The starting design was a 94-residue minibinder modeled against an alphaproteobacterial protein annotated as containing an antitoxin Xre/MbcA/ParS-like toxin-binding domain.

Target: MLAAFLDDIREGDMIAPRRMAERLRLPMTRLSRLAHLNRNTMTTHPGSPAVQAKLGEIARIIARAADLAGDEGKAIIWFKHQPLPGFGKTPEELVEDGHADIVIEDLDRMAAGVYS

Starting design: MTKEEILKKARKSYKEEFEKIFEPVGIKVEKITVYFDETGGERYLGANLLFKSLKTGKSFSYDWFRYADPSKPKPVIDEDQLKELAKDVKEVLE

Folding the sequences together gives this model.
């Protein structure tokens, strides 16, 4: 089942950055930093392929976590607040640091039923 | 300081810091457990907290785990981070 999170942040077929920021309870400036986007580009050209690709990566991470947890709210708390063992950083901090691969690996382990 | 002394001081400090932020917004810190953990060759001081909404009675278990000096039993997160966590926990529980 695809998480309702993706439905909550879209307008039509595209991710709406303001809806995503609202759902995550992040200021737009923090969302742009997390996604490695210029804030003005994100707000004035939200439908551009670059904006959609960057926000889409983050959205899919959270949606996968929501499917695994069975709860959107828990996935958002995990993303924003739950440090990954061995890294001392939350998924949000790791993604902001350019290490979304580490977060994706953690999700892959959870999906396979392998936990540390 | 012994491991037991570190954990006792950390438990008191963490309980005080979390309660200060969470209880005014209606979330009780019902239980806290503090422990040492070692991951990747580094020692961490972690805490498991059980939050309960006074409005709904629902509970949420949270593991705080930050790279920290375990000889300093004070939480390694600032007040703004705790306030943000409290808002998000309240949203989940209500």
């Amino acid at each position: 089942m695809l998480a309702a999170f993706l439905d909550d942040i879209r307008e039509g077929d595209m991710i709406a950055p303001r809806r995503m920021a609202e759902r995550l309870r992040l200021p737009m400036t923090r969302l742009s930093r997390l996604a490695h986007l210029n804030r003005n580009t994100m707000t004035t050209h939200p439908g551009s392929p670059a904006v959609q690709a960057k926000l889409g990566e983050i959205a899919r991470i959270i949606a996968r976590a929501a499917d695994l947890a069975g709860d959107e709210g828990k996935a958002i708390i995990w993303f924003k607040h739950q440090p990954l063992p061995g890294f001392g950083k939350t998924p949000e901090e790791l993604v902001e640091d350019g290490h979304a691969d580490i977060v994706i690996e953690d999700l892959d382990r959870m999906a396979a039923g392998v936990y540390s | 300081m012994t491991k037991e002394e570190i954990l006792k001081k950390a438990r008191k400090s963490y309980k005080e810091e979390f309660e200060k932020i969470f209880e005014p917004v209606g979330i009780k810190v019902e239980k806290i457990t503090v422990y040492f953990d070692e991951t990747g060759g580094e020692r961490y001081l972690g805490a498991n907290l059980l939050f309960k909404s006074l409005k709904t009675g629902k509970s949420f278990s949270y593991d705080w785990f930050r790279y920290a000096d375990p000889s300093k039993p004070k939480p390694v997160i600032d007040e703004d981070q705790l306030k943000e966590l409290a808002k998000d926990v309240k949203e989940v529980l209500e």

The binder met the target mainly through its second helix and third strand. Along the helix, E84 formed a salt bridge with the target's K80, while D88 paired with the target's R25 and K80 and hydrogen-bonded to its H81. Binder L85 also rested on H81, E91 lay against R25, and V92 covered the target's G73 and I77.

From the strand, F60 leaned on the target's K74 and I77, and Y62 and D63 made hydrogen bonds to its H81 and Q82. Binder R66 lay on the target's P83, and F65, joined by T39 from the first strand, sat on its P85.

All the complexes described here were computed, so every binding outcome is a prediction and none is a measurement. Each variant was built on the incumbent, the best design up to that point, and compared with it. Mutations always refer to the binder.

## Variant 1: F60M and D88V

Together, F60M and D88V were predicted to be severely damaging. The model could not place this variant on the target with confidence, so only the old contacts offer clues. Valine has no charge with which to replace the salt bridges to the target's R25 and K80, and methionine traded the flat ring over its K74 and I77 for a flexible chain. Either could have been responsible.

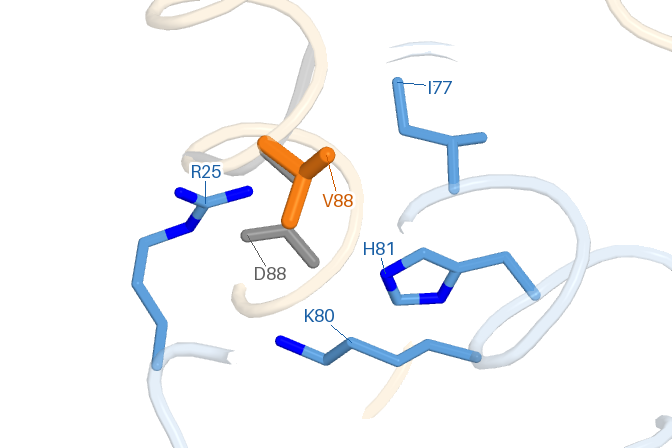
D88V, laid onto the earlier design's pose near the target's R25, I77, K80 and H81, with the old side chain gray, the new one orange and target residues blue. Here and below, any dashes link polar atoms that lie close in one sampled model; the text goes by what most predictions agree on, which may be fewer bonds.

## Variant 2: E84L and E91K

The variant carrying E84L and E91K underperformed in silico. It too lacked a reliable pose. Leucine removed the acid that had paired with the target's K80, and lysine put a positive charge where the binder had touched the target's R25. Both changes plausibly made the helix a poorer match for this basic surface.

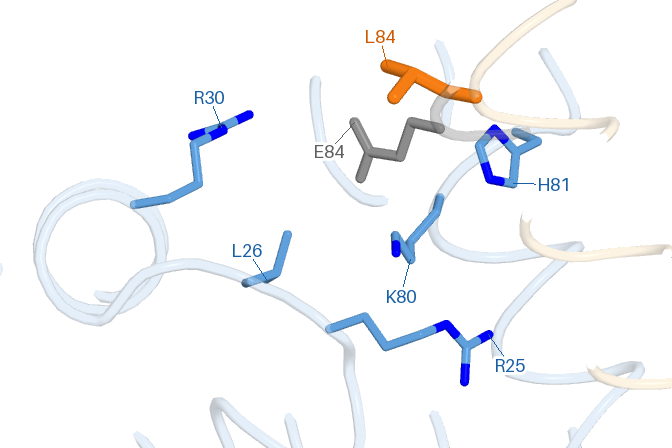
E84L beside the target's R25, L26, R30, K80 and H81.

## Variant 3: D88R

On its own, D88R was expected to hurt badly. No dependable complex emerged, but this time the loss belonged to a single position. Aspartate had bridged the target's R25 and K80 while hydrogen-bonding to H81. Arginine would bring a long, positive side chain into the same spot, probably turning attraction into repulsion.

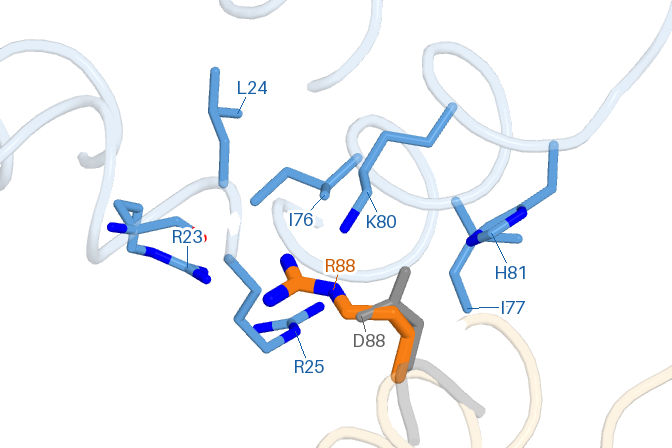
D88R, laid onto the earlier design's pose among the target's R25, I77, K80 and H81.

## Variant 4: R66F, E84A and D88N

Combining R66F, E84A and D88N was predicted to be damaging. The binder's placement was again uncertain. Asparagine keeps roughly the shape of aspartate without its charge, and with alanine at 84, neither acid remained to pair with the target's K80. That is a likely explanation, although the effect of replacing R66, which had lain on the target's P83, could not be separated out.

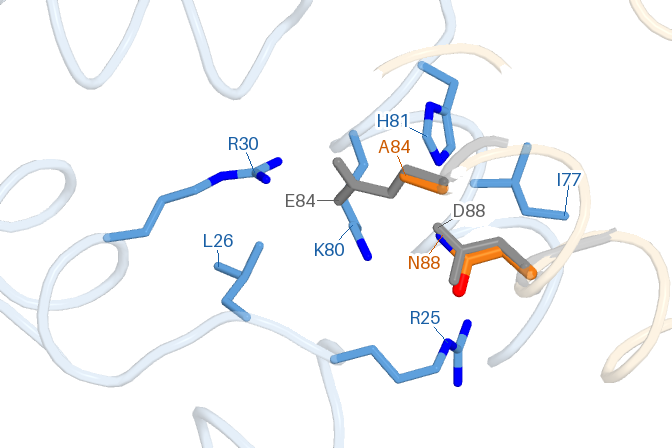
D88N and E84A, laid onto the earlier design's pose near the target's R25, R30, K80 and H81.

## Variant 5: Y67F, D88W and E91I

With Y67F, D88W and E91I, the binder underperformed by a wide margin in silico. The model settled on no trustworthy arrangement. Y67, on the third strand, had only grazed the target's G88, so suspicion fell more on the helix. There, hydrophobic side chains replaced the acids facing the target's R25, and tryptophan's bulk could not supply the charge pairing of D88.

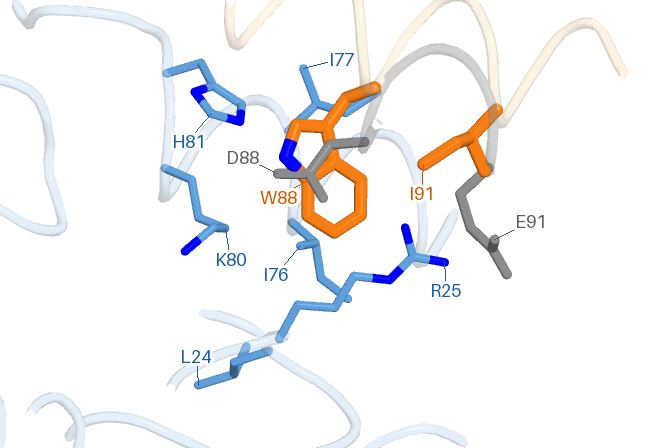
D88W and E91I near the target's R25, I77, K80 and H81.

## Variant 6: E84Y, D88N and E91F

The trio of E84Y, D88N and E91F was expected to hurt greatly. It stripped the negative charge from the helix positions facing the target's R25 and K80, and it yielded no convincing pose. Aromatic rings can lie against arginine and lysine, but here they apparently could not stand in for salt bridges. The starting design remained the incumbent.

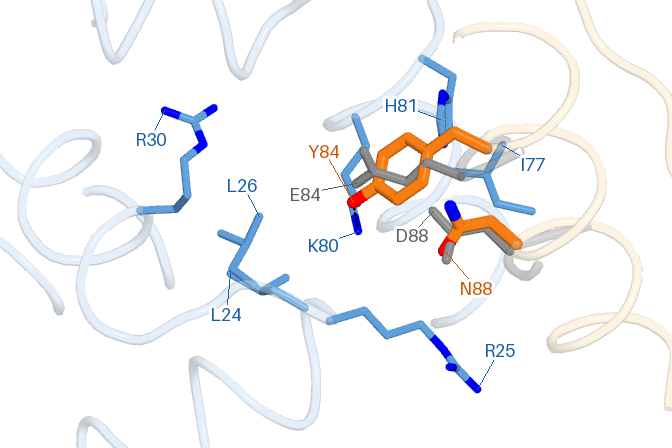
D88N and E84Y alongside the target's R25, R30, K80 and H81.

## Variant 7: G40R

G40R was predicted to be advantageous, and this variant became the incumbent. The glycine, in a binder loop, had made no lasting contact with the target. The arginine ended up near the target's R109, a meeting of like charges that does not explain a gain. Elsewhere, Y44 on the binder's second strand came to rest on the target's P85, so the mutation may have helped by settling this edge of the binder against the target's loop.

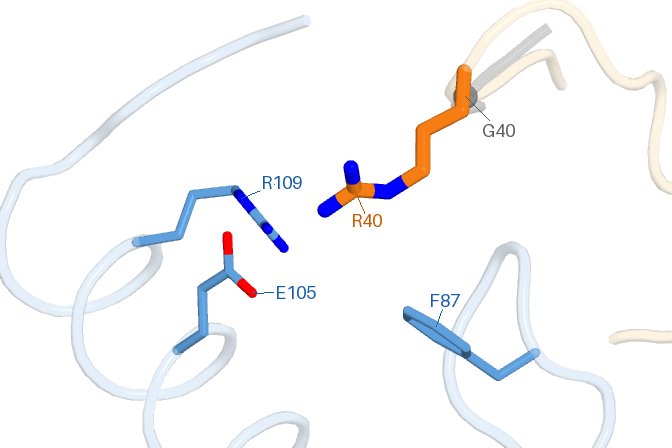
G40R near the target's F87, E105 and R109, with the old binder laid onto the new pose.

## Variant 8: W64S and D88S

Introducing W64S and D88S gave a design that underperformed the new incumbent in silico. Serine at 88 kept a hydrogen bond to the target's H81 and touched I77, but the salt bridges to R25 and K80 were gone. Binder E91 picked up R25, while E84 lost the pairings it had in the incumbent with the target's R30 and K80.

A hydrogen bond alone therefore seemed a poor substitute for the charge. However, W64S may have contributed: the tryptophan had only brushed the target's P83, but removing so large a side chain could affect the binder's own fold.

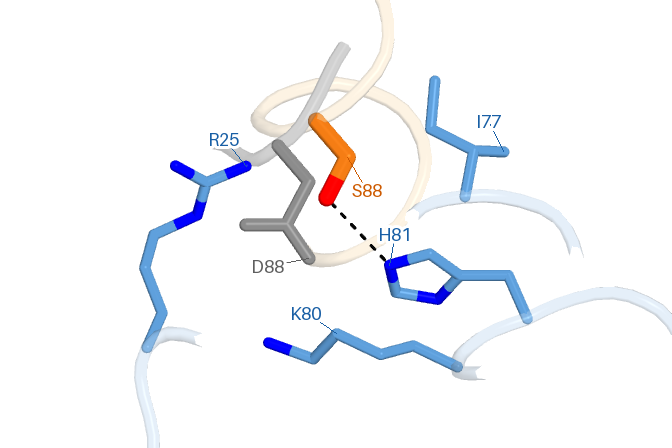
D88S with the target's R25, I77, K80 and H81.

## Variant 9: Y67L

Y67L was predicted to be tolerated, with no clear change either way. In the incumbent, the tyrosine had hydrogen-bonded to the backbone of the target's G86 and lain along G86, F87 and G88. Leucine kept none of this, which suggests that these contacts added little overall. The incumbent was retained.

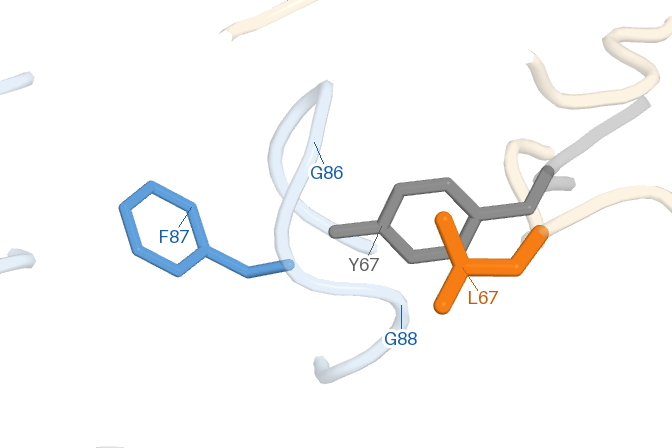
Y67L next to the target's G86, F87 and G88.

## Variant 10: E79P and Q81R

Pairing E79P with Q81R was expected neither to help nor to hurt. Position 79, in the binder's second helix, stayed clear of the target with either residue. Binder Q81 had only skimmed the target's H81 and E93, whereas arginine formed a salt bridge with E93 but also approached the target's R30. Attraction and repulsion may have canceled, and neither mutation was kept.

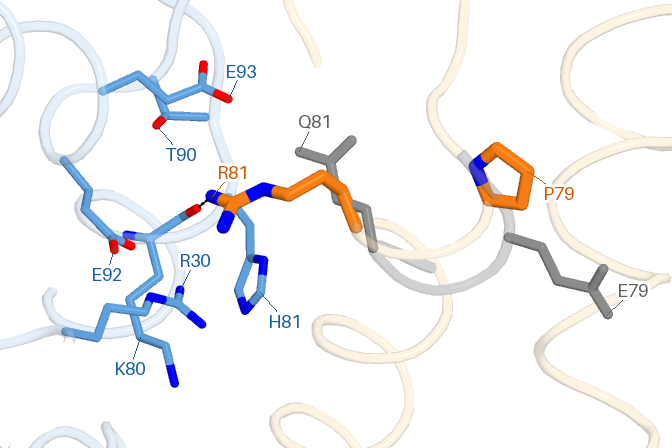
Q81R and E79P, shown with the target's R30, K80, H81 and E93.

## Variant 11: L85F and V89S

A variant with L85F and V89S performed on a par with the incumbent in silico. Phenylalanine rested on the target's H81 as leucine had, and serine, like valine, hardly reached the target's I77. Binder Y44 left the target's P85, Y62 lost its hydrogen bond to the H81 backbone, and R40 moved away from R109. These shifts brought no net benefit, and the variant was set aside.

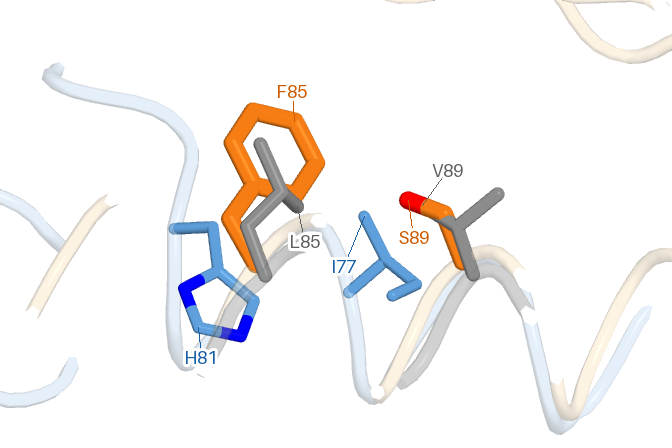
L85F and V89S by the target's I77 and H81.

## Variant 12: R40E and Y44W

R40E with Y44W was predicted to be damaging. Glutamate might have seemed a natural partner for the target's R109, yet it made no stable contact at all. Tryptophan also failed to take over the tyrosine's place on the target's P85 and G86. Losing that hold on the loop was a plausible cause, though the blame could not be assigned to either mutation alone.

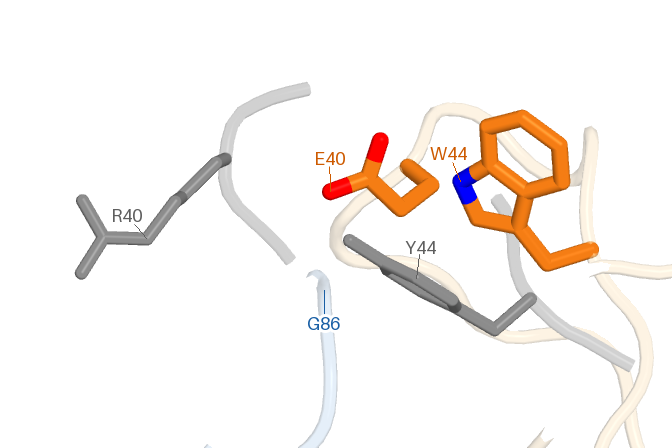
R40E and Y44W with the target's G86, the old binder laid onto the new pose.

## Variant 13: D63H, Y67T and K87E

The combination of D63H, Y67T and K87E outperformed the incumbent in silico and replaced it. The contacts offered little explanation. Histidine at 63 touched the target's Q82 only lightly, as aspartate had in the incumbent, and threonine gave up the tyrosine's contacts with the target's G86 to G88. Binder P75 newly met the target's G88.

Position 87 on the binder's helix had no sustained contact before or after. Turning it from positive to negative might suit the basic surface nearby, but no variant tested that separately.

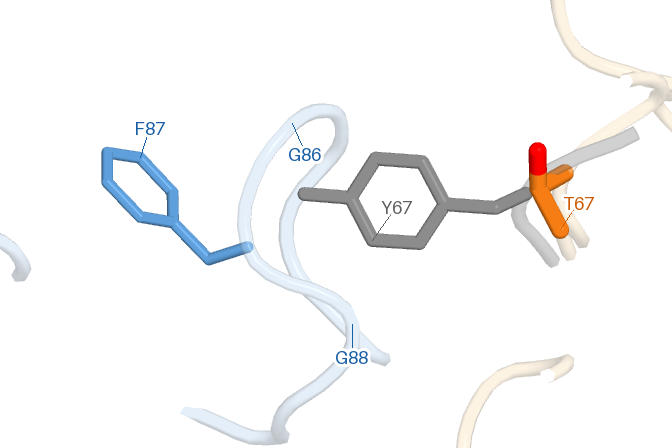
Y67T beside the target's G86, F87 and G88.

## Variant 14: V89T and E91Y

Adding V89T and E91Y was predicted to be tolerated, without a gain. Threonine remained at the fringe of the target's I77. Tyrosine lay against the target's R25, which glutamate had scarcely touched in this incumbent, while binder P75 lost contact with the target's G88. Neither mutation was carried forward, but the result suggested that position 91 did not need an acid when E84 and D88 were intact.

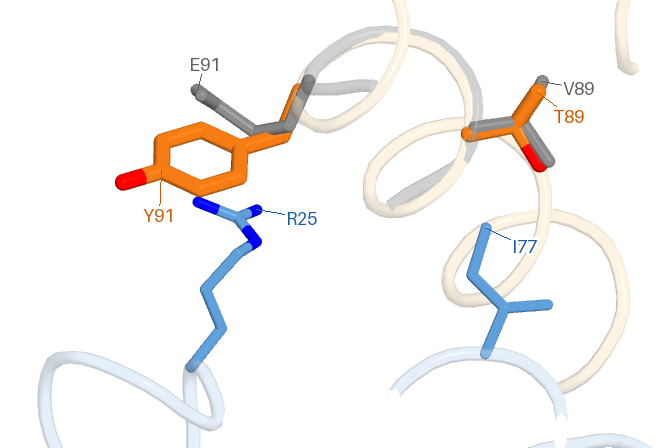
E91Y and V89T with the target's R25 and I77.

## Variant 15: T39Y and F60E

T39Y and F60E together were expected to hurt. Both made new contacts: tyrosine extended from the target's P85 to F87 and R109, and glutamate formed a salt bridge with the target's K74. However, position 60 no longer covered the target's I77. Binder Y62 also lost its hydrogen bond to the H81 backbone, and Y44 and P75 came away from the target's loop.

An exposed salt bridge may have been poor compensation for hydrophobic cover, or the larger residue at 39 may have nudged its neighbors out of place.

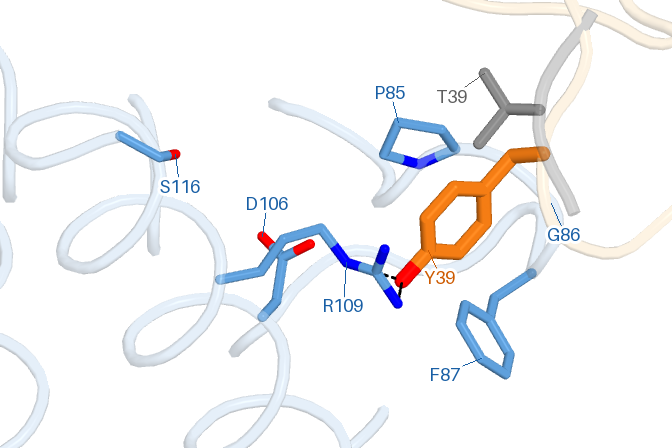
T39Y near the target's P85, G86, F87 and R109.

## Variant 16: V89I

V89I made no appreciable difference in silico and was not adopted. Even with an extra carbon, the side chain only grazed the target's I77. Binder Y62 shifted its packing from I77 to the target's Q82, and P75 left G88. With serine and threonine also tolerated in earlier combinations, position 89 appeared to be peripheral.

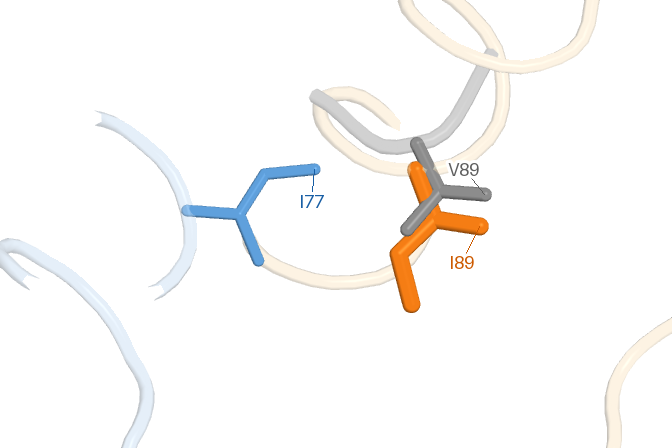
V89I next to the target's I77.

## Variant 17: R40Y and E84G

The design bearing R40Y and E84G underperformed in silico. In this incumbent, R40 had hydrogen-bonded to the backbone of the target's P85 and lain on F87. Tyrosine sat on P85 and G86 without that bond, and binder Y44 lost its contact with G86. Glycine at 84 gave up the salt bridges to the target's R30 and K80, and it also tends to destabilize helices. Either site could account for the decline.

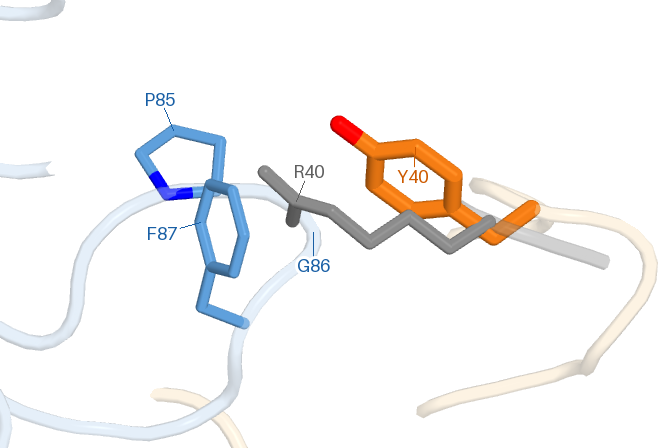
R40Y by the target's P85, G86 and F87, with the old binder laid onto the new pose.

## Variant 18: L54V and E91H

L54V with E91H was expected to help, and the pair was kept. Position 54, in a binder loop, stayed away from the target in both forms. Histidine at 91 settled against the target's R25, improving on the glutamate's glancing contact, while binder P75 lost touch with the target's G88. The ring on R25 is a tempting explanation, but tyrosine had made a similar contact without a gain, and an indirect effect of L54V remained possible.

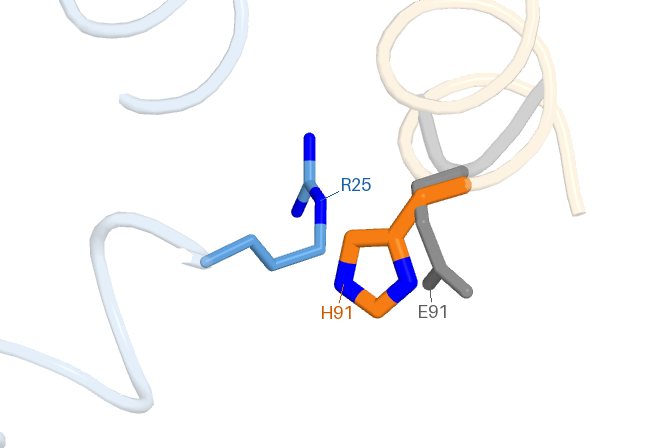
E91H with the target's R25.

## What the predictions favor

Variant 18 was the best design overall, carrying G40R, L54V, D63H, Y67T, K87E and E91H. It far outperformed the starting design in silico, and its interface was modeled with confidence.

Final design: MTKEEILKKARKSYKEEFEKIFEPVGIKVEKITVYFDETRGERYLGANLLFKSVKTGKSFSYHWFRTADPSKPKPVIDEDQLKELAEDVKHVLE

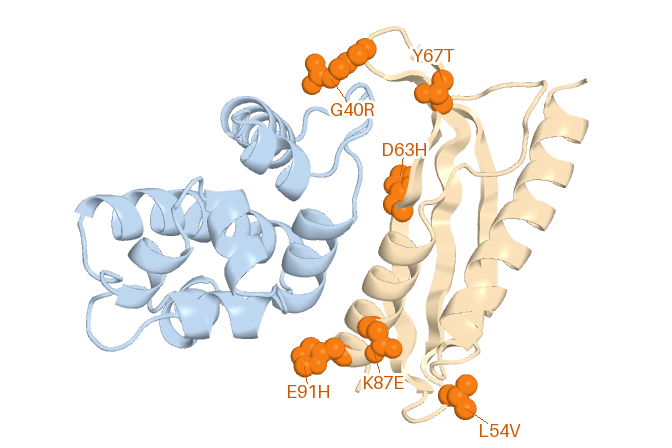
The whole final complex, with the target pale blue, the binder pale orange and the side chains that differ from the start shown as orange spheres.

Above all, the predictions favor acids on the binder's helix, facing the target's basic patch. D88 paired with R25 and K80 and hydrogen-bonded to H81, while E84 paired with R30 and K80. Every variant that replaced either one fared worse, although only D88R isolated the effect.

Around those charges, the models favor hydrophobic and aromatic cover: binder F60 and V92 on the target's I77, Y62 and L85 on its H81, and T39 and F65 on its P85. Several of these were never mutated, so their support comes from the structures alone. At the target's G86 and F87 loop, the preferred arrangement was arginine at binder position 40 with tyrosine at 44. Histidine at 91 fitted against the target's R25, while positions 67 and 89 left room for variation.

The changes to avoid, on these predictions, are neutralizing binder positions 84 or 88 and especially putting a positive charge at 88. Trading the ring at 60 for an acid, or replacing R40 merely because it sits near the target's R109, also looks unpromising.